Reading an antibody interface on a helix-hairpin-helix protein

The surface this antibody Fv covers is formed by the end of a helix and a neighboring loop, where small nonpolar side chains lie among charged ones. It belongs to a helix-hairpin-helix protein from Actinomycetes, and the sequence may be just one domain of that protein. All structures and outcomes here reflect how a computer model sees the interface, and none comes from an experiment.

Target: MGTTGLAGPAPSRLTQRTGTDRTELPDRLGKPALRALAQAGISDLDAVAGHSRTELSALHGVGPRAIGILAELLAADGRDFRS

Starting design: VH: QVQLQQSGPGLVKPSGTLSLTCAVSGASISSYSRYSWVRQSPGRGLEWIGGIYSSGRTFYSPSLKSRVTMSVDQPKNQFSLHLTSVTAADTAVYYCARGEIFFEYWGQGTLVTVSS VL: DIQLTQSPSSLSVSVGDRVTITCRASQAAYNIFAWYQQKPGKAPKLLLYAADNLQSGVPSRFSGSGSGTDFTLTISSLQPEDFATYYCQHIYARYFFGGGTKVEIK

Binder residues are marked VH or VL and numbered sequentially along each chain, not by an antibody numbering scheme. Residues without a chain label belong to the target. At the start, CDR-H1 lies against the T23 to P26 loop, CDR-H2 reaches D77, and CDR-H3 and the VL loops gather around the helix running from E72 to D77. Each mutant is made from, and compared with, the working design, meaning the best so far.

What does VH R34Y do in CDR-H1?

Prediction: The mutant ranks worse. The arginine forms a salt bridge with D77 and rests on A76, hydrogen bonding to its backbone. With tyrosine, the model cannot place the binder reliably. A neutral ring probably cannot replace a positive charge at this acidic helix end.

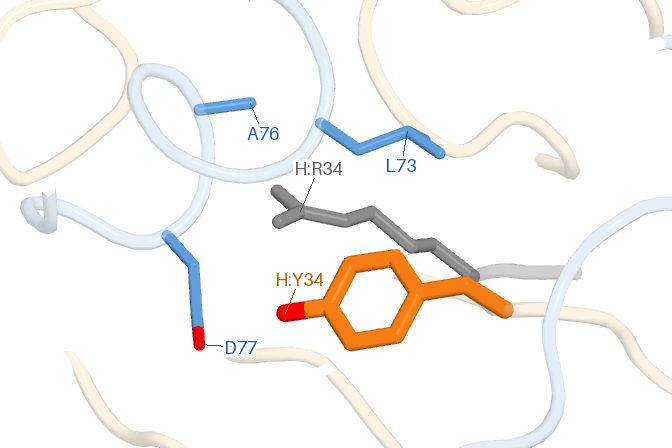
VH R34Y overlaid on the earlier pose near L73, A76 and D77, with the old side chain gray, the new one orange and target residues blue. Each close-up shows one of several predicted models, with close polar atoms joined by dashes; a bond that most other predictions lack is treated as absent in the text.

How does VH Y32P, also in CDR-H1, fare?

Prediction: It is disfavored by the calculation. The tyrosine lies against T23, E24, P26 and L73, bridging loop and helix, whereas the proline mutant has no dependable pose. Proline has little reach and restricts the backbone, and either could spoil the fit.

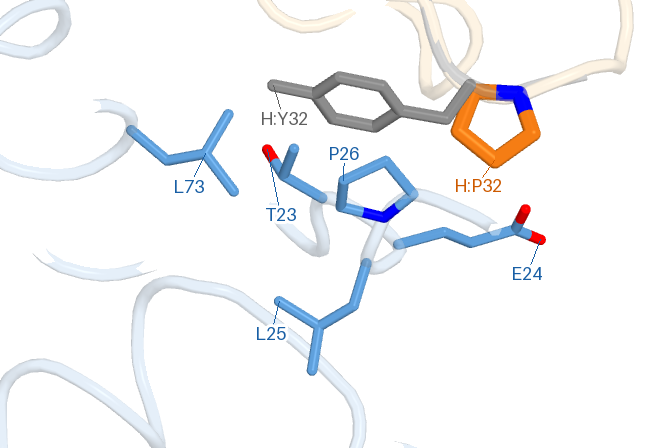
VH Y32P overlaid on the earlier pose, with the T23 to P26 loop and L73.

What follows from pairing VH Y53E in CDR-H2 with VL Y92N in CDR-L3?

Prediction: The pair is predicted to diminish binding. VH Y53 hydrogen bonds to D77, and VL Y92 covers A75 and G78. No trustworthy pose emerges once both are replaced. Glutamate may be repelled by D77 and asparagine offers less surface, but their effects cannot be separated.

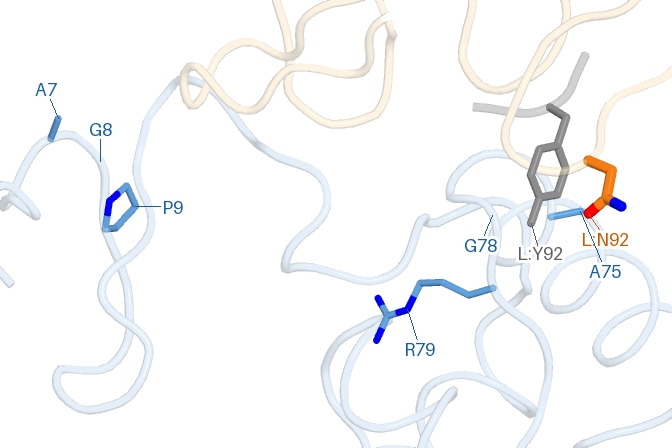
VL Y92N with A75, G78 and R79.

What happens when VH Y32F is combined with VL A93G in CDR-L3?

Prediction: The modelled interaction gets stronger, and this becomes the working design. Phenylalanine keeps the tyrosine's contacts and adds L45, which suits a ring without a polar hydroxyl. Glycine preserves the backbone hydrogen bonds to A75 and A76, since these need no side chain. The binder shifts, and VH E100 now packs against R28. Neither mutation can be credited alone.

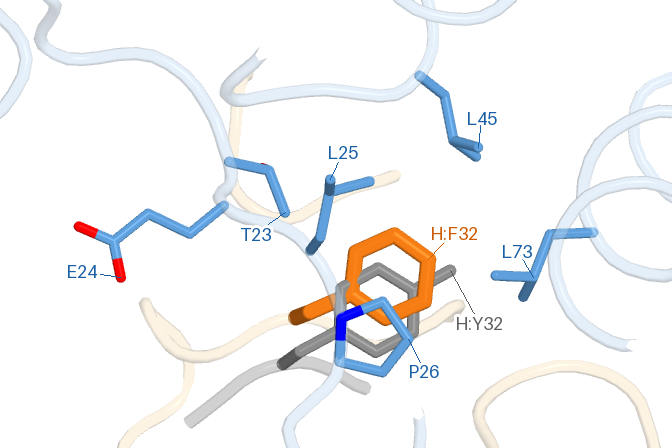
VH Y32F with the T23 to P26 loop, L45 and L73.

What is the effect of VH F32L?

Prediction: It ranks better and is carried forward. Leucine gives up the ring's contacts with T23, L45 and L73, settling against E24, L25 and P26 while its backbone hydrogen bonds to R22. In the shifted pose, VH S31 gains hydrogen bonds to T23 and E24, although VH R57 loses its salt bridge to D77 and VH R34 its packing on A76. The gain may come from a better fit of CDR-H1 along the target loop.

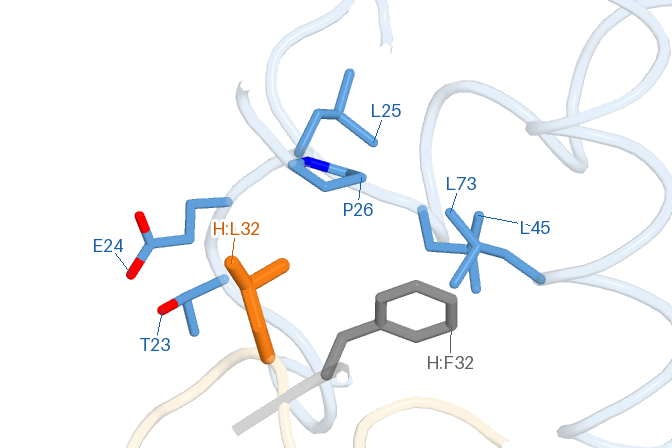
VH F32L with the T23 to P26 loop, L45 and L73.

How do VH L32F and VH Y53L perform together?

Prediction: They are strongly disfavored by the calculation. Phenylalanine still touches E24, L25 and P26, but the backbone bond to R22 disappears, as do the hydrogen bonds from VH S31. VH Y53 lies against D21, R22 and D77 and hydrogen bonds to D77, while leucine there makes no lasting contact. The polar links to both loop and helix appear to suffer.

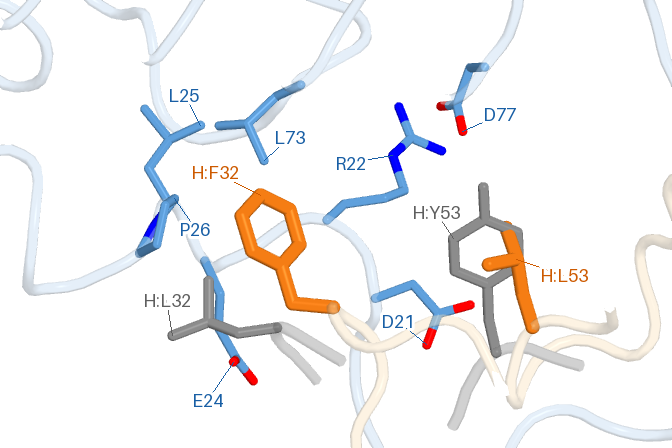
VH L32F and VH Y53L with D21, R22, the E24 to P26 loop, L73 and D77.

What comes of VL Y92F?

Prediction: The modelled interaction gets much weaker. In the working design, the tyrosine covers A75 and G78 and also hydrogen bonds to the G78 backbone. Phenylalanine retains the packing but loses that bond, and the binder shifts. The hydroxyl seems to matter in this particular pose.

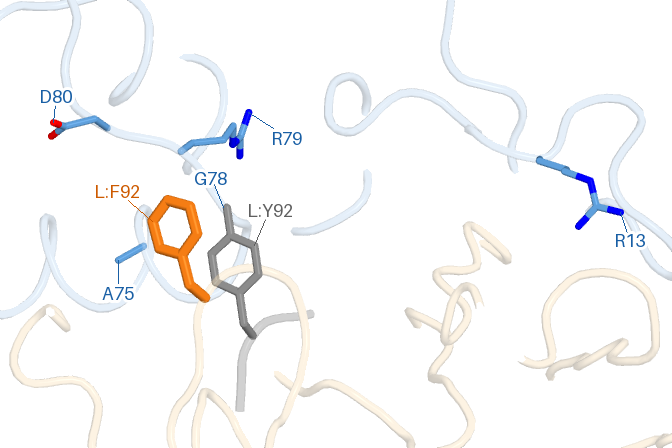
VL Y92F with A75 and the G78 to D80 stretch.

Where do VH R57Y in CDR-H2 and VL G93H leave the design?

Prediction: It ranks far worse. VH R57 now forms a salt bridge with D21, despite lying near the positive R17, and tyrosine only grazes that area. Histidine keeps the backbone bonds to A75 and A76, adding a hydrogen bond to R17 and contact with D77. Those additions may not repay the lost charge pair, or the extra bulk may itself displace the binder.

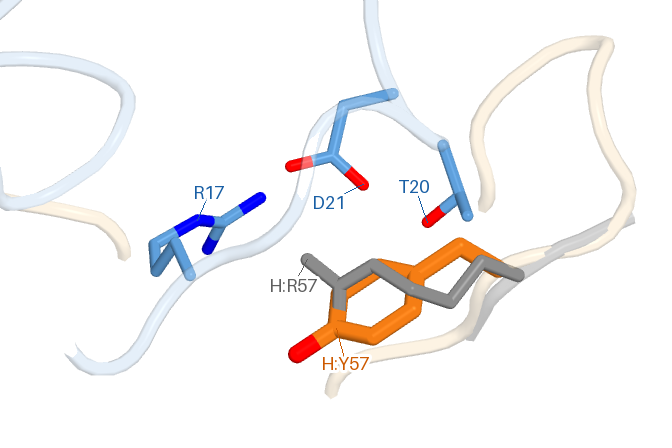
VH R57Y with R17, T20 and D21, the earlier binder overlaid on the new pose.

What does VH Y53L do on its own?

Prediction: It is predicted to diminish binding sharply. Of the tyrosine's contacts with D21, R22 and D77, leucine keeps only D21, and VH R34 also loses its packing against R22. In this setting, the ring's reach and its hydrogen bond to D77 probably help hold the pose.

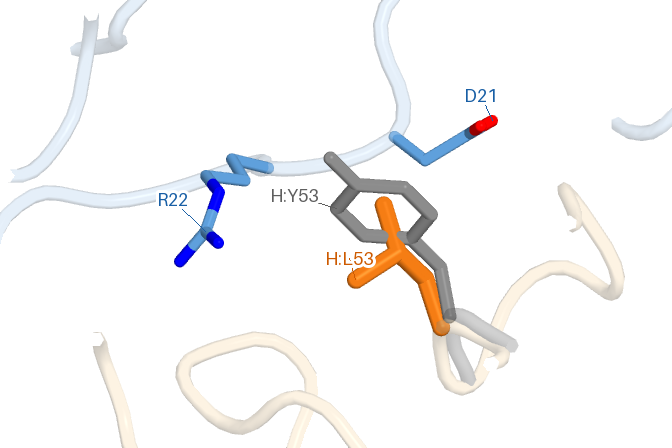
VH Y53L with D21 and R22, the earlier binder overlaid on the new pose.

How does VH F59R, at the edge of CDR-H2, turn out?

Prediction: The calculation strongly disfavors it. The phenylalanine has no consistent target contact, while arginine hydrogen bonds to the D77 backbone. However, the binder moves, breaking the bonds from VH S31 to T23 and from VH L32 to R22, and bringing VH R57 near the like-charged R79. The new bond apparently comes at too high a price.

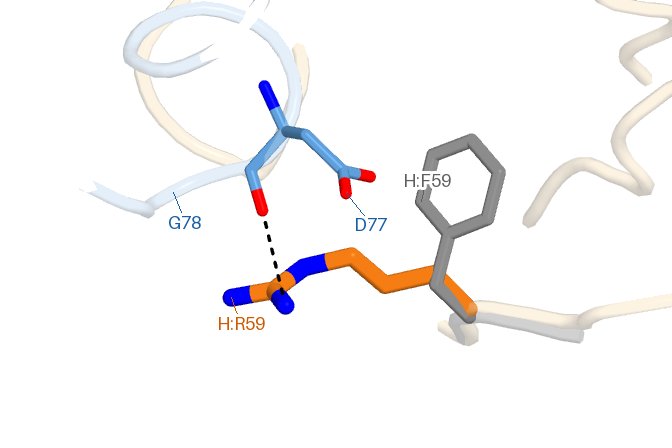
VH F59R with D77 and G78, the earlier binder overlaid on the new pose.

What results from VH Y53F and VH R57K together with VL Y30S in CDR-L1?

Prediction: The combination is predicted to be very harmful. Phenylalanine lacks the hydroxyl that bonds to D77 and only brushes that residue. Lysine keeps the charge but not the arginine's salt bridge to D21. Serine gives up the tyrosine's contact with A71 and scarcely reaches A75. The CDR-H1 bonds to R22 and T23 also go, so even conservative swaps can accompany wide rearrangement.

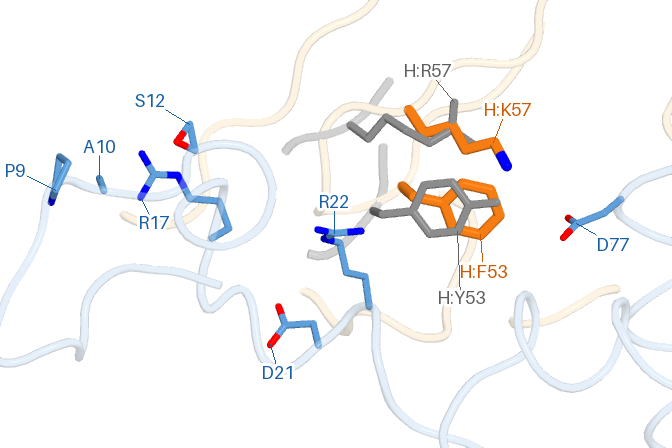
VH R57K and VH Y53F with R17, D21, R22 and D77.

What about VH S31I, VH R57I and VH T58W, spanning CDR-H1 and CDR-H2?

Prediction: This mutant ranks much worse, and its placement on the target is uncertain. Isoleucine can supply neither the side-chain hydrogen bonding of VH S31, which engages T23 and E24, nor the salt bridge from VH R57 to D21. Tryptophan adds bulk where threonine has no regular contact. Any of these could contribute.

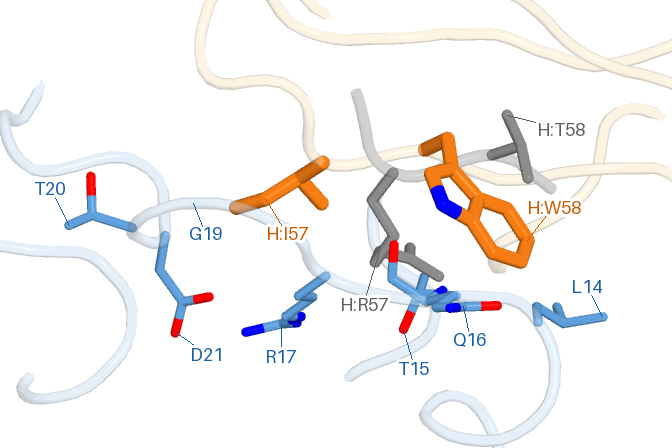
VH R57I and VH T58W with the L14 to R17 stretch, T20 and D21.

How does the design respond to VH T58L, VL Y30V and VL I91L?

Prediction: Modelled binding becomes far weaker, with no reliable pose. Beforehand, VH T58 has no settled contact, VL Y30 rests on A71, and VL I91 in CDR-L3 rests on A76. Changing side-chain shapes against these small alanines could upset a close fit, but the contacts do not identify a cause.

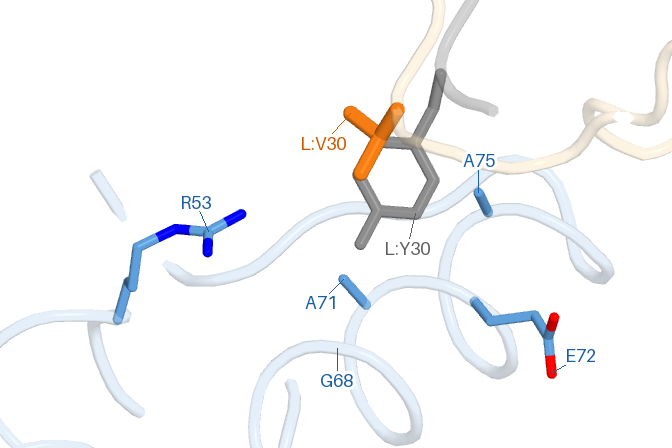
VL Y30V with G68, A71, E72 and A75.

What happens with VH Y53L, VH F59R and, in CDR-L1, VL I32L?

Prediction: The set is predicted to boost binding, and all three mutations enter the working design. VL L32 keeps the isoleucine's contacts with E72 and A75 and adds A76. VH L53 packs against D77 without the tyrosine's hydrogen bond, and VH R59 only skims D77. As the binder shifts, CDR-H1 loses its bonds to R22 and T23, but VH R34 regains A76 and bonds to the L73 backbone, while VH R57 pairs with D46.

Both VH mutations are strongly disfavored singly, so their value depends on context. The three may jointly support a pose that relies more on the helix, though VL I32L is never tested alone.

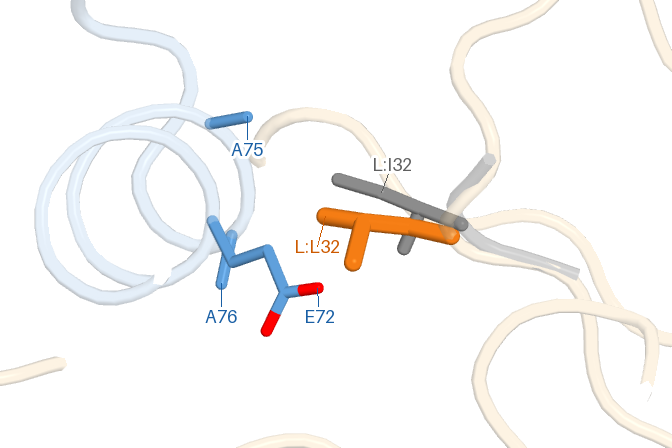
VL I32L with E72, A75 and A76, the earlier binder overlaid on the new pose.

What do VH S31N and, in CDR-H2, VH S55N bring?

Prediction: The ranking is about the same, so the working design stays. VH N31 keeps the serine's hydrogen bond to E24 and adds contact with L14. VH N55, like the serine before it, makes only glancing contacts around D46. Both sites seem to tolerate a slightly larger polar residue.

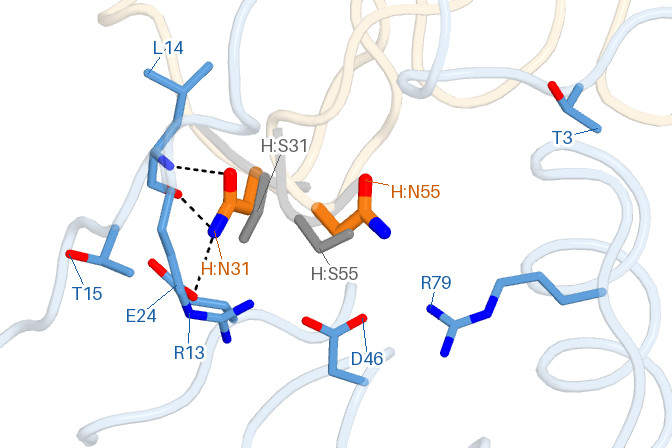
VH S31N and VH S55N with R13, L14, E24, D46 and R79.

How does VH S31G with VL Y92E compare?

Prediction: The pair is predicted to be harmless, but offers no gain and is not kept. Glycine bonds to E24 through its backbone. Glutamate loses the tyrosine's packing on A75 and G78, while VL N31 gains a hydrogen bond to E72 and VL L32 loses contact there. VL Y92 already lacks its bond to G78 in this working design, which may explain why it is now replaceable.

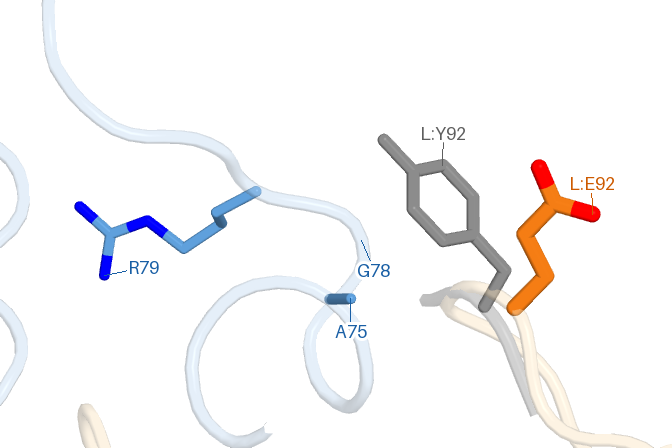
VL Y92E with A75, G78 and R79.

What is the outcome of VH L32F, VH S33A and VL Y30S?

Prediction: The modelled interaction is essentially unchanged, and the mutations are not adopted. Phenylalanine keeps the leucine's contacts, extends to L45 and L73, and gains packing and a backbone bond at T23. VH 33 and VL 30 contribute little before or after. Packing is lost between VH R34 and A76, VH L53 and D77, and VH E100 and L73, perhaps cancelling the ring's gains.

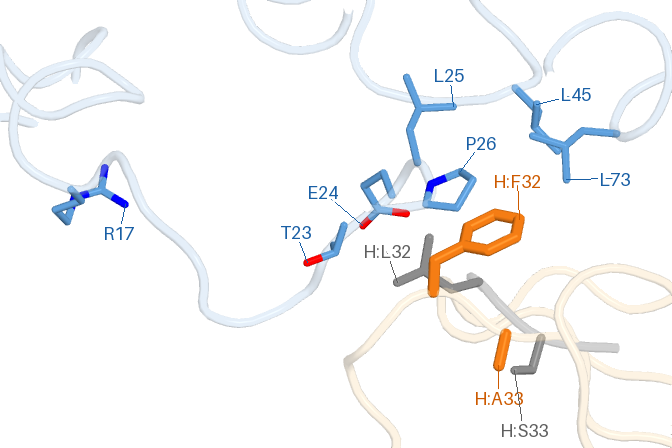
VH L32F and VH S33A with the T23 to P26 loop, L45 and L73.

What does VH R57I do alongside VH I101V in CDR-H3?

Prediction: The mutant is disfavored by the calculation. Isoleucine at VH 57 leaves the target, giving up the salt bridge to D46 along with the proximity to R79. Valine still touches E72, L73 and A76, but VL L32 slips off A76. The lost charge pair is a plausible cause, although looser packing may share responsibility.

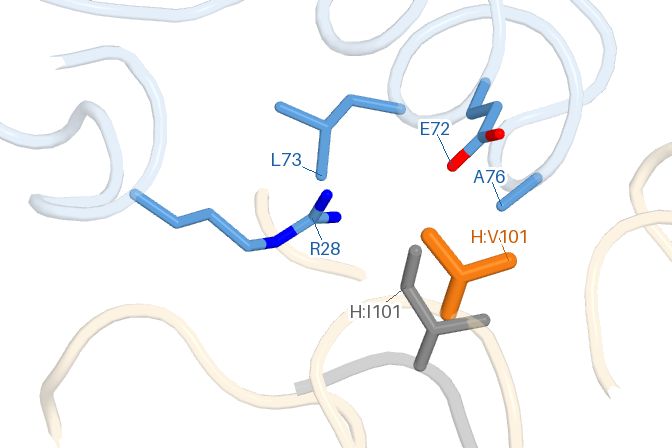
VH I101V with R28, E72, L73 and A76.

The best design overall carries VH Y32L, VH Y53L, VH F59R, VL I32L and VL A93G. It ranks far better than the start, with moderate confidence in its predicted interface.

Final design: VH: QVQLQQSGPGLVKPSGTLSLTCAVSGASISSLSRYSWVRQSPGRGLEWIGGILSSGRTRYSPSLKSRVTMSVDQPKNQFSLHLTSVTAADTAVYYCARGEIFFEYWGQGTLVTVSS VL: DIQLTQSPSSLSVSVGDRVTITCRASQAAYNLFAWYQQKPGKAPKLLLYAADNLQSGVPSRFSGSGSGTDFTLTISSLQPEDFATYYCQHIYGRYFFGGGTKVEIK

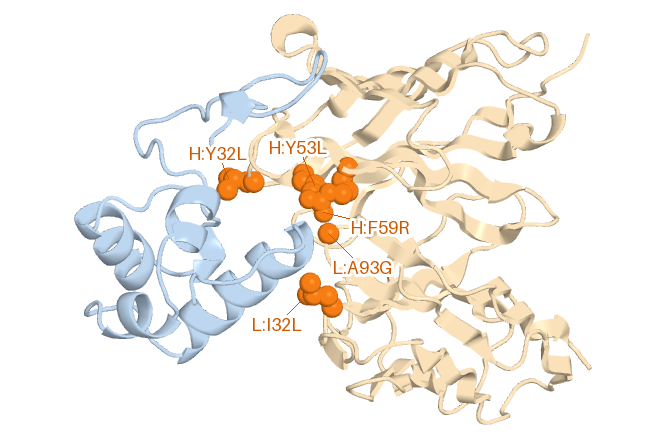
The whole final complex, with the target pale blue, the binder pale orange and side chains that differ from the start as orange spheres.

On this target, the predictions favor a nonpolar cover for the E72 to A76 helix face, supplied by VH I101, VL L32 and VL I91, with the VL G93 backbone bonding to A75 and A76. The E24 to P26 loop suits leucine at VH 32, or phenylalanine in some settings, beside a small residue at VH 31 that can hydrogen bond to E24. Complementary charges surround this core: VH R34 pairs with D77, VH R57 with D46, and VH E100 with R28. VH L53 and VH S54 further engage D77 by packing and hydrogen bonding.

The calculations argue against proline at VH 32 and tyrosine at VH 34, and every combination replacing VH R57 ranks worse. They also discourage removing the hydroxyl at VH 53 or VL 92 in isolation while it holds a hydrogen bond. Favored changes fit the pose as a whole, so an added contact is worth weighing against those it displaces.